Mutations in a minibinder against Clostridioides difficile Pro-Pro endopeptidase

The starting design, an 84-residue minibinder, could not be placed reliably on its target, the Pro-Pro endopeptidase of Clostridioides difficile. All structures and effects on binding came from a structure prediction model and its assessment of the interface, and none was measured.

Target sequence: DSTTIQQNKDTLSQIVVFPTGNYDKNEANAMVNRLANIDGKYLNALKQNNLKIKLLSGKLTDEKEYAYLKGVVPKGWEGTGKTWDDVPGLGGSTVALRIGFSNKGKGHDAINLELHETAHAIDHIVLNDISKSAQFKQIFAKEGRSLGNVNYLGVYPEEFFAESFAYYYLNQDTNSKLKSACPQTYSFLQNLAK

Starting design: MSEEDRRRLEEAKRELEAEDLDLDANLLDGKLFVIVPPEDAEEVLRIIRRKLGPDDVRVKMKEAPMPSTPDGEPKVLIIVEFKD

Structure prediction before any mutation:
């Protein structure tokens, strides 16, 4: 188990891109350590697909590839007074994460920012959008409202997948909560890792 | 990108912004980025074709990024640039 975590950290060293200049190195390393709880099967596949997990010392919209989002209101954020300049992370074909924003309530409602966003990349790149498959949608129809945030997680199967994935891998407490609340989702994720 | 090409992109951006559509349009590095609800994407494409000439530009469409905790459906991202 500790050997497996070290292998995952070695794989992540080929995936994670640290910012230039000054940044909170202790927190960046803590984020990598939490990502290392993800099953190595997925981390190896992300590496093979040249997916980079960019850790940022500033805003997403300060990065060249996301600068076109400056001042843009994300879908669903109308009336909040916030824009993409306020978003702490994204995941899909790319992953970008602000250092220091991991915990729920830090500009997002996920249990853990880096695990949730990386789960989107795994879903899209490694698992061919499995969250939108008929199989997962059947599980989602039954269990998607059982992790709270029902107007979001209970509406979007890809978001329920990503949050369930984050619960599964973050720590033993969140893993146990997923198993209790979403037993079919738990079994599904367990079988994917095989 | 030529000064004329930049001016044409700026004109297209202004025309899109004048429409009664829920969109965001930004010029960056010689490209016009338009984010719009999916039901309005065809109208945006019609305006782009009229203003910029369909043979002169490359148009890409993809799902716009969503934040980690979004409310609602993804928008469409349309990216327009002149062919070299």
């Amino acid at each position: 188990d500790s050997t497996t975590i070290q292998q995952n950290k070695d794989t992540l060293s080929q995936i994670v891109v640290f910012p230039t200049g000054n940044y909170d190195k202790n927190e960046a390393n803590a984020m990598v350590n939490r990502l290392a709880n993800i099953d190595g099967k997925y981390l190896n596949a992300l590496k093979q697909n040249n997916l980079k997990i960019k850790l940022l010392s500033g805003k997403l919209t300060d990065e060249k590839e996301y600068a076109y989002l400056k001042g843009v209101v994300p879908k669903g954020w109308e009336g909040t007074g916030k824009t993409w300049d306020d978003v702490p992370g994204l995941g899909g074909s790319t992953v970008a994460l602000r250092i220091g924003f991991s915990n729920k309530g830090k500009g997002h409602d996920a249990i853990n920012l880096e695990l949730h966003e990386t789960a989107h990349a795994i879903d899209h790149i490694v698992l061919n959008d499995i969250s939108k498959s008929a199989q997962f949608k059947q599980i989602f129809a039954k269990e998607g409202r059982s992790l709270g945030n029902v107007n979001y997680l209970g509406v979007y199967p890809e978001e329920f997948f990503a949050e369930s994935f984050a619960y599964y891998y973050l720590n033993q407490d969140t893993n146990s909560k997923l198993k209790s609340a979403c037993p079919q989702t738990y079994s599904f994720l367990q079988n994917l890792a095989k | 990108m030529s000064e004329e090409d930049r001016r044409r992109l700026e004109e297209a951006k202004r025309e899109l912004e004048a429409e009664d559509l829920d969109l965001d349009a930004n010029l960056l590095d010689g490209k016009l980025f338009v984010i719009v609800p999916p039901e309005d994407a065809e109208e945006v494409l019609r305006i782009i074709r009229r203003k910029l000439g369909p043979d002169d530009v490359r148009v890409k469409m993809k799902e716009a990024p969503m934040p980690s905790t979004p409310d609602g459906e993804p928008k469409v991202l349309i990216i327009v640039e002149f062919k070299d």

Each design was made from, and compared with, the best sequence up to that point, called the parent sequence. Residues belong to the binder unless identified as the target's.

Design 1. Mutating D to I at position 24 and E to Y at position 63 gave a poorer predicted binder, and the starting design remained the parent. The mutations removed acidic side chains from the first and third strands. Neither sequence had a dependable pose, so contacts could not explain the difference.

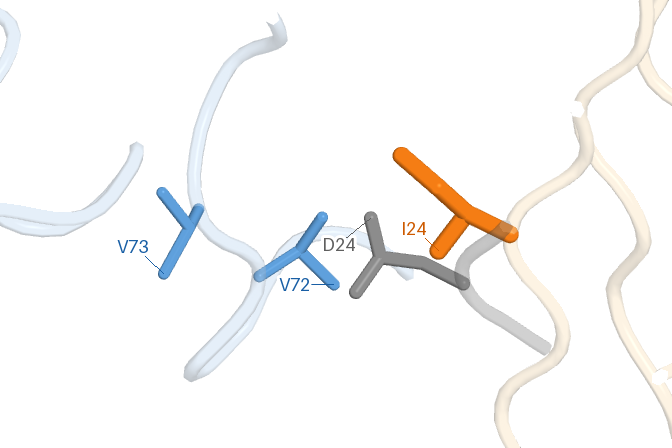
D to I at position 24 near target V72 and V73, with the old side chain gray, the new one orange and target residues blue. Each close-up shows one of several predicted models, with close polar atoms joined by dashes; some don't hold up in repeat predictions, and the text doesn't count them.

Design 2. Two loop mutations, T to P at position 69 and D to A at position 71, were together predicted to be beneficial and were carried forward. A defined pose emerged, in which P69 formed a backbone hydrogen bond with target D109 and lay against target A110, H116 and Y152, while A71 touched target E159. Proline may have stiffened the loop, and alanine may have avoided repulsion from that glutamate.

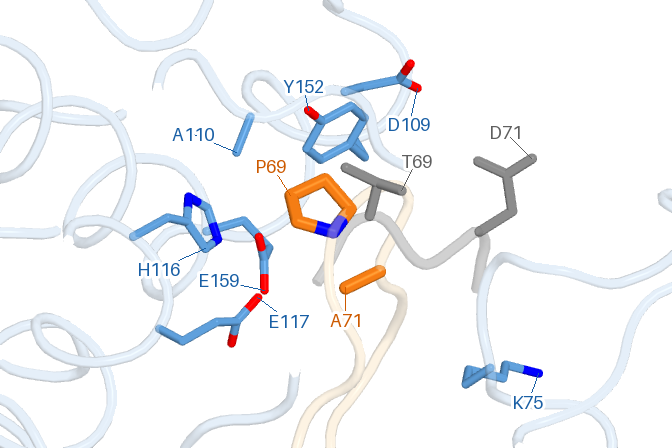
T to P at position 69 and D to A at position 71, with target D109, A110, H116, Y152 and E159.

Design 3. With M to Y at position 66 and G to Q at position 72, the design was a far poorer predicted binder and was dropped. In the parent sequence, M66 touched target H120, and the backbones of M66 and G72 hydrogen-bonded to target G91 and K75, respectively. No reliable pose remained, possibly because one or both larger side chains disturbed this backbone pairing.

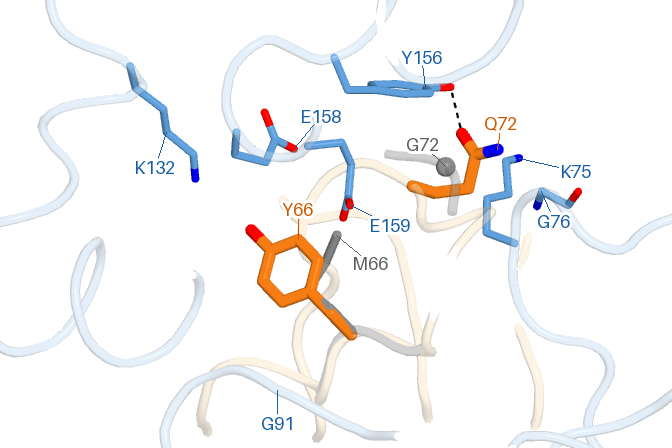
M to Y at position 66 and G to Q at position 72, with target K75, G91, E158 and E159.

Design 4. The combination of P to A at position 69, A to K at position 71 and G to F at position 72 was predicted to be strongly deleterious, and the parent sequence was kept. The binder could no longer be placed with confidence. Losing the proline ring beside target H116 and Y152, or glycine's backbone freedom beside target K75, could account for this, as could the long lysine.

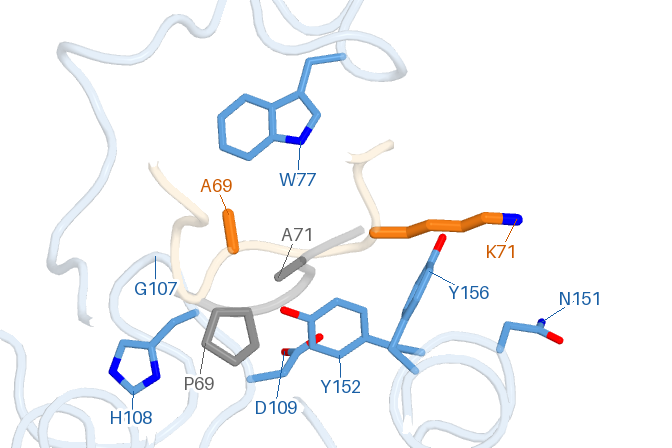
P to A at position 69 and A to K at position 71, with target W77, D109, Y152 and Y156.

Design 5. Changing S to Q at position 68 and P to Y at position 74 was predicted to be roughly neutral, and neither mutation was retained. The pose shifted, however. S68 had hydrogen-bonded through its backbone to target W77, G89 and E117, whereas Q68 lay against target K75. Residue 74 moved from target E158 to target G92 and H124. New backbone hydrogen bonds from A64 and P65 to target S93 may have offset the lost contacts.

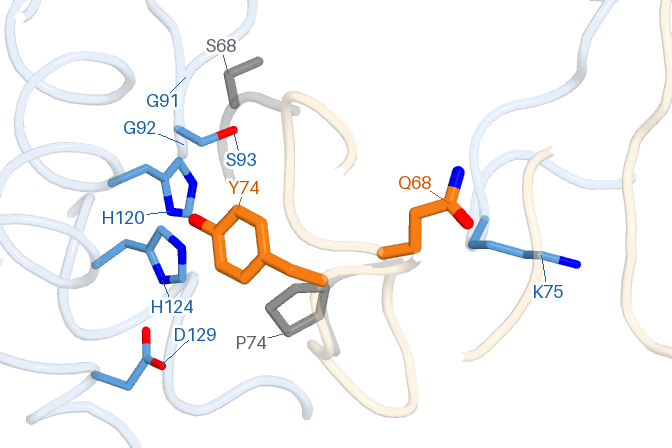
S to Q at position 68 and P to Y at position 74, with the old binder laid onto the new pose beside target K75, G92, S93 and H124.

Design 6. Mutating F to Y at position 33, E to G at position 63 and S to V at position 68 produced a much poorer predicted binder, which was discarded. In the parent sequence, F33 touched target Y68, E63 formed a salt bridge with target K132, and S68 sat against target P88, G89 and H108. The new pose was uncertain. Glycine may have loosened the third strand, or branched valine may have crowded its site.

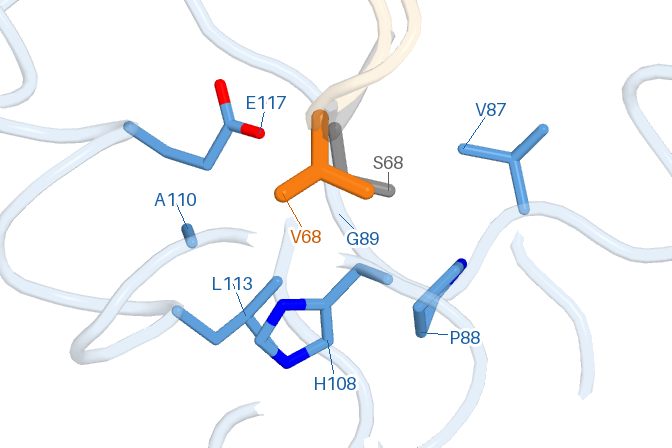
S to V at position 68, with target P88, G89, H108 and E117.

Design 7. Together, L to V at position 28, F to Y at position 33 and M to R at position 66 were predicted to be strongly beneficial, and this design became the parent. V28 and Y33 kept their predecessors' contacts around target Y68. R66 preserved the backbone bond to target G91 and exchanged contact with target H120 for salt bridges to target E158 and E159. The E73 backbone also gained a hydrogen bond to target Y156. Charge pairing was a plausible contributor, although arginine was not tested alone.

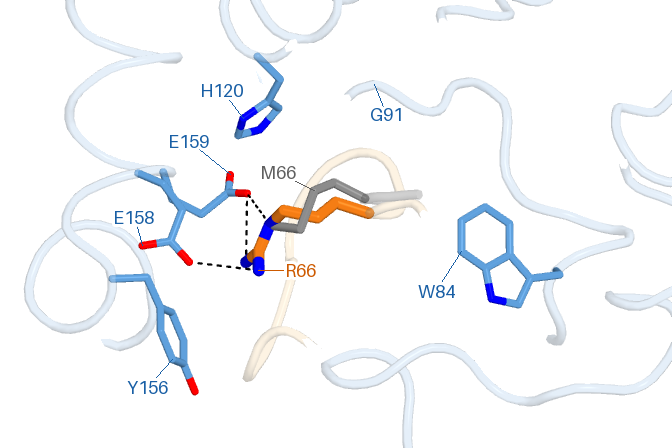
M to R at position 66, with target G91, H120, E158 and E159.

Design 8. The design carrying D to G at position 20, D to T at position 24 and S to V at position 68 was a poorer predicted binder and was not kept. Position 20 still had no consistent target contact, and T24 stayed against target V72. V68 added contacts with target L113 and E117, but the salt bridges from D22 to target K75 and from R66 to target E158 disappeared. Accommodating valine may have displaced the loop, though the lost aspartates could also have mattered.

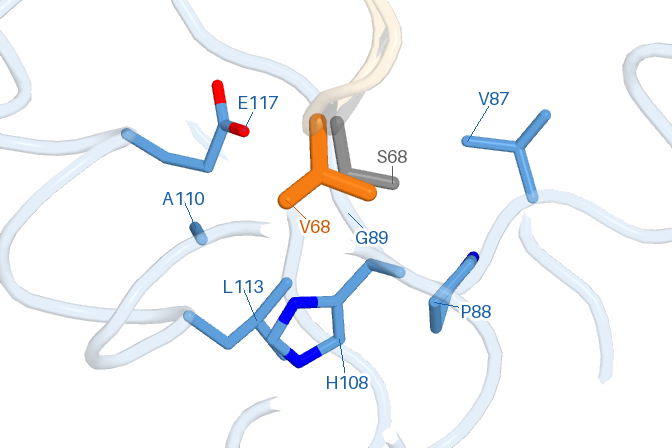
S to V at position 68, with target P88, H108, L113 and E117.

Design 9. Mutating E to Q at position 63, S to A at position 68 and E to P at position 73 yielded a better predicted binder and a new parent. Q63 rested on target H124, giving up both the salt bridge to target K132 and a like-charge approach to target D129. A68 lacked serine's side-chain hydrogen bond to target G89, but its backbone bonded to target W77, G89 and E117, suggesting that the hydroxyl was dispensable. P73 stayed against target K75 and Y156, losing the hydrogen bond to the latter. Reduced repulsion and a stiffer loop may both have helped.

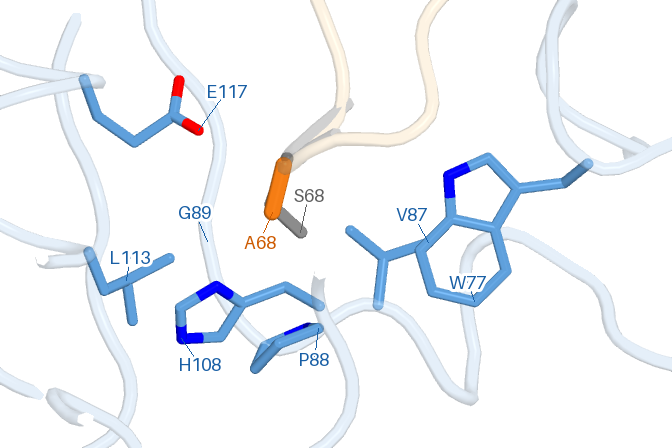
S to A at position 68, with target W77, G89, H108 and E117.

Design 10. Introducing V to F at position 28, G to M at position 72 and P to Y at position 74 was predicted to be highly deleterious, so the parent sequence stood. F28 still touched target A67 and Y68, but N26 and I35 lost contact with that tyrosine, perhaps pushed away by the larger ring. M72 touched target K75 without glycine's backbone hydrogen bond. New contacts, including those of Y74 with target K132 and E158, evidently did not compensate.

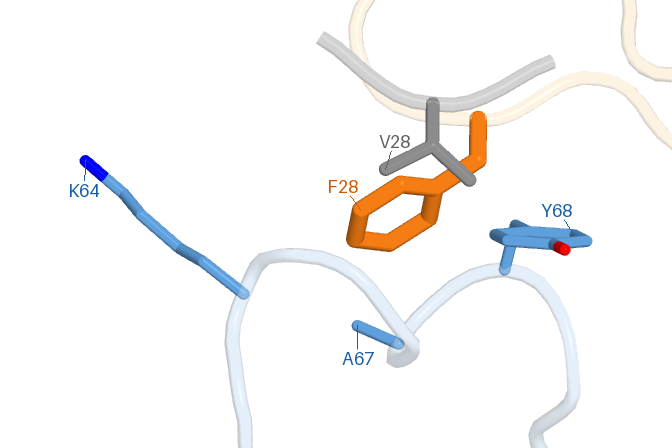
V to F at position 28, with target K64, A67 and Y68.

Design 11. The mutations R to L at position 66, P to T at position 69 and A to D at position 71 made a far poorer predicted binder and were rejected. No dependable pose was found. Leucine could not replace arginine's salt bridges to target E158 and E159, and the other mutations reversed design 2, so several supports for the loop were probably lost at once.

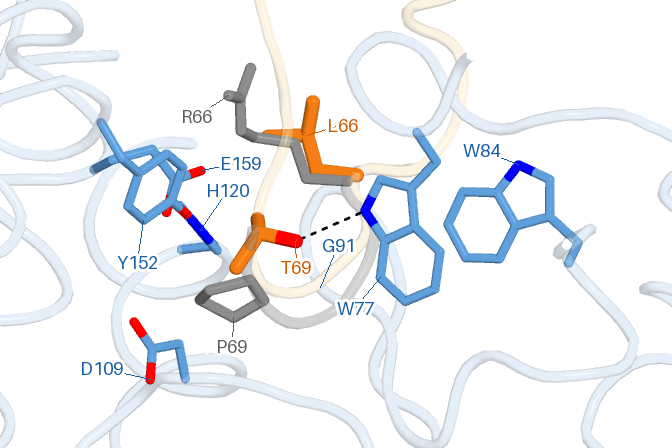
R to L at position 66 and P to T at position 69, with target G91, D109, Y152 and E159.

Design 12. Changing D to E at position 55 and K to Q at position 75 was predicted to be slightly beneficial, and both mutations were kept. Neither residue at position 55 engaged the target consistently. Binder K75 had lain close to target K75, and glutamine maintained the contact without the positive charge, which may explain the small gain.

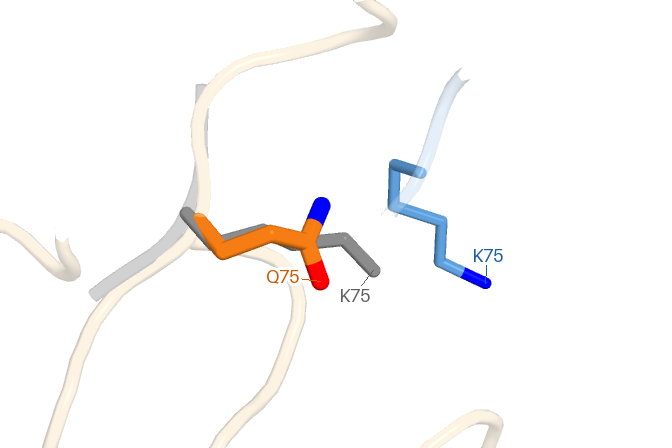
K to Q at binder position 75, with target K75.

Design 13. With D to W at position 24 and P to I at position 65, predicted binding was about unchanged, and the parent sequence was retained. W24 reached target V73 as well as V72, and I65 added target Y66 to the existing contacts with target W84 and L90. Binder P74 lost contact with target E158. The extra hydrophobic surface brought no evident net benefit.

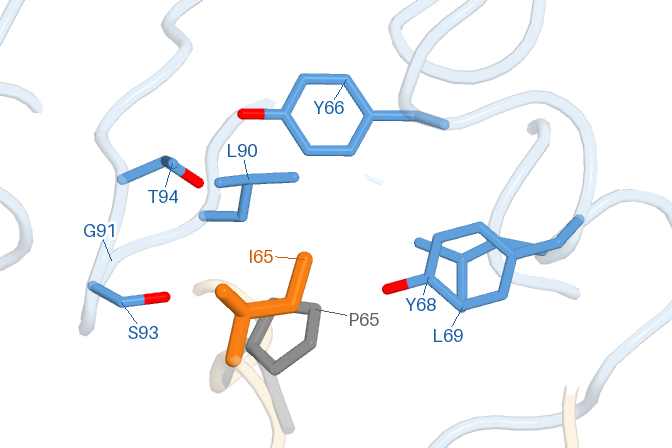
P to I at position 65, with target Y66, Y68 and L90.

Design 14. Mutating Y to V at position 33, P to W at position 65 and P to N at position 70 was predicted to be severely deleterious, and the design was dropped. In the parent sequence, Y33 touched target Y68, P65 lay on target W84 and L90, and P70 met target W77 and Y152. The pose became unreliable, possibly because these ring contacts were disrupted and the loop was more flexible.

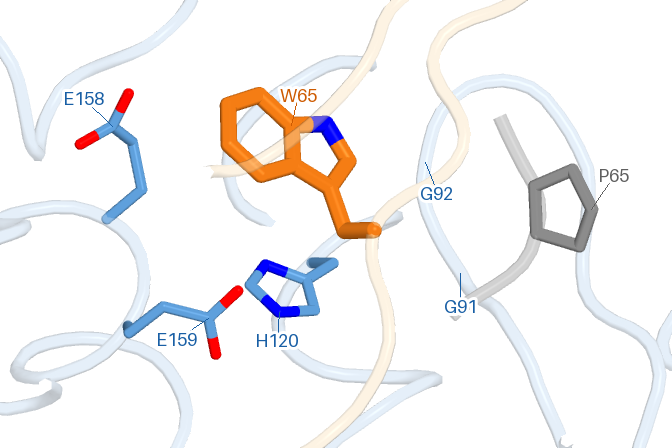
P to W at position 65, with the old binder laid onto the new pose beside target G91, H120, E158 and E159.

Design 12 was the best overall, combining the mutations of designs 2, 7, 9 and 12. It was a far better predicted binder than the starting design and had a confidently modelled interface.

Final sequence: MSEEDRRRLEEAKRELEAEDLDLDANLVDGKLYVIVPPEDAEEVLRIIRRKLGPEDVRVKMKQAPRPAPPAGPPQVLIIVEFKD

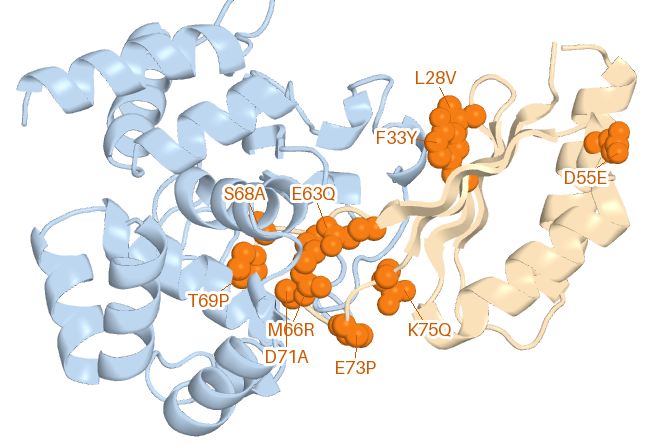
The final complex, with the target pale blue, the binder pale orange and side chains that differ from the start as orange spheres.

The predictions favored an interface carried by a proline-rich loop at positions 65 to 74, whose backbone hydrogen-bonded to target K75, W77, G89, G91, D109 and E117. Prolines at 65, 67, 69, 70 and 73 lay against a largely aromatic surface that included target W77, W84, Y152 and Y156. In a second patch, N26, V28, Y33, I35 and L77 gathered around target Y68.

Because mutations were always made in groups, preferences at single positions remained inferences. The favored pattern was arginine at 66 facing target E158 and E159, alanine at 68 and 71, proline at 69 and 70, glycine at 72, and uncharged glutamine at 63 and 75. Added hydrophobic bulk at 24 and 65 offered no predicted gain. The predictions disfavored designs that replaced P69, P70 or G72, put valine at 68 or phenylalanine at 28, used leucine or tyrosine at 66, or placed an acidic residue at 71 near target E159.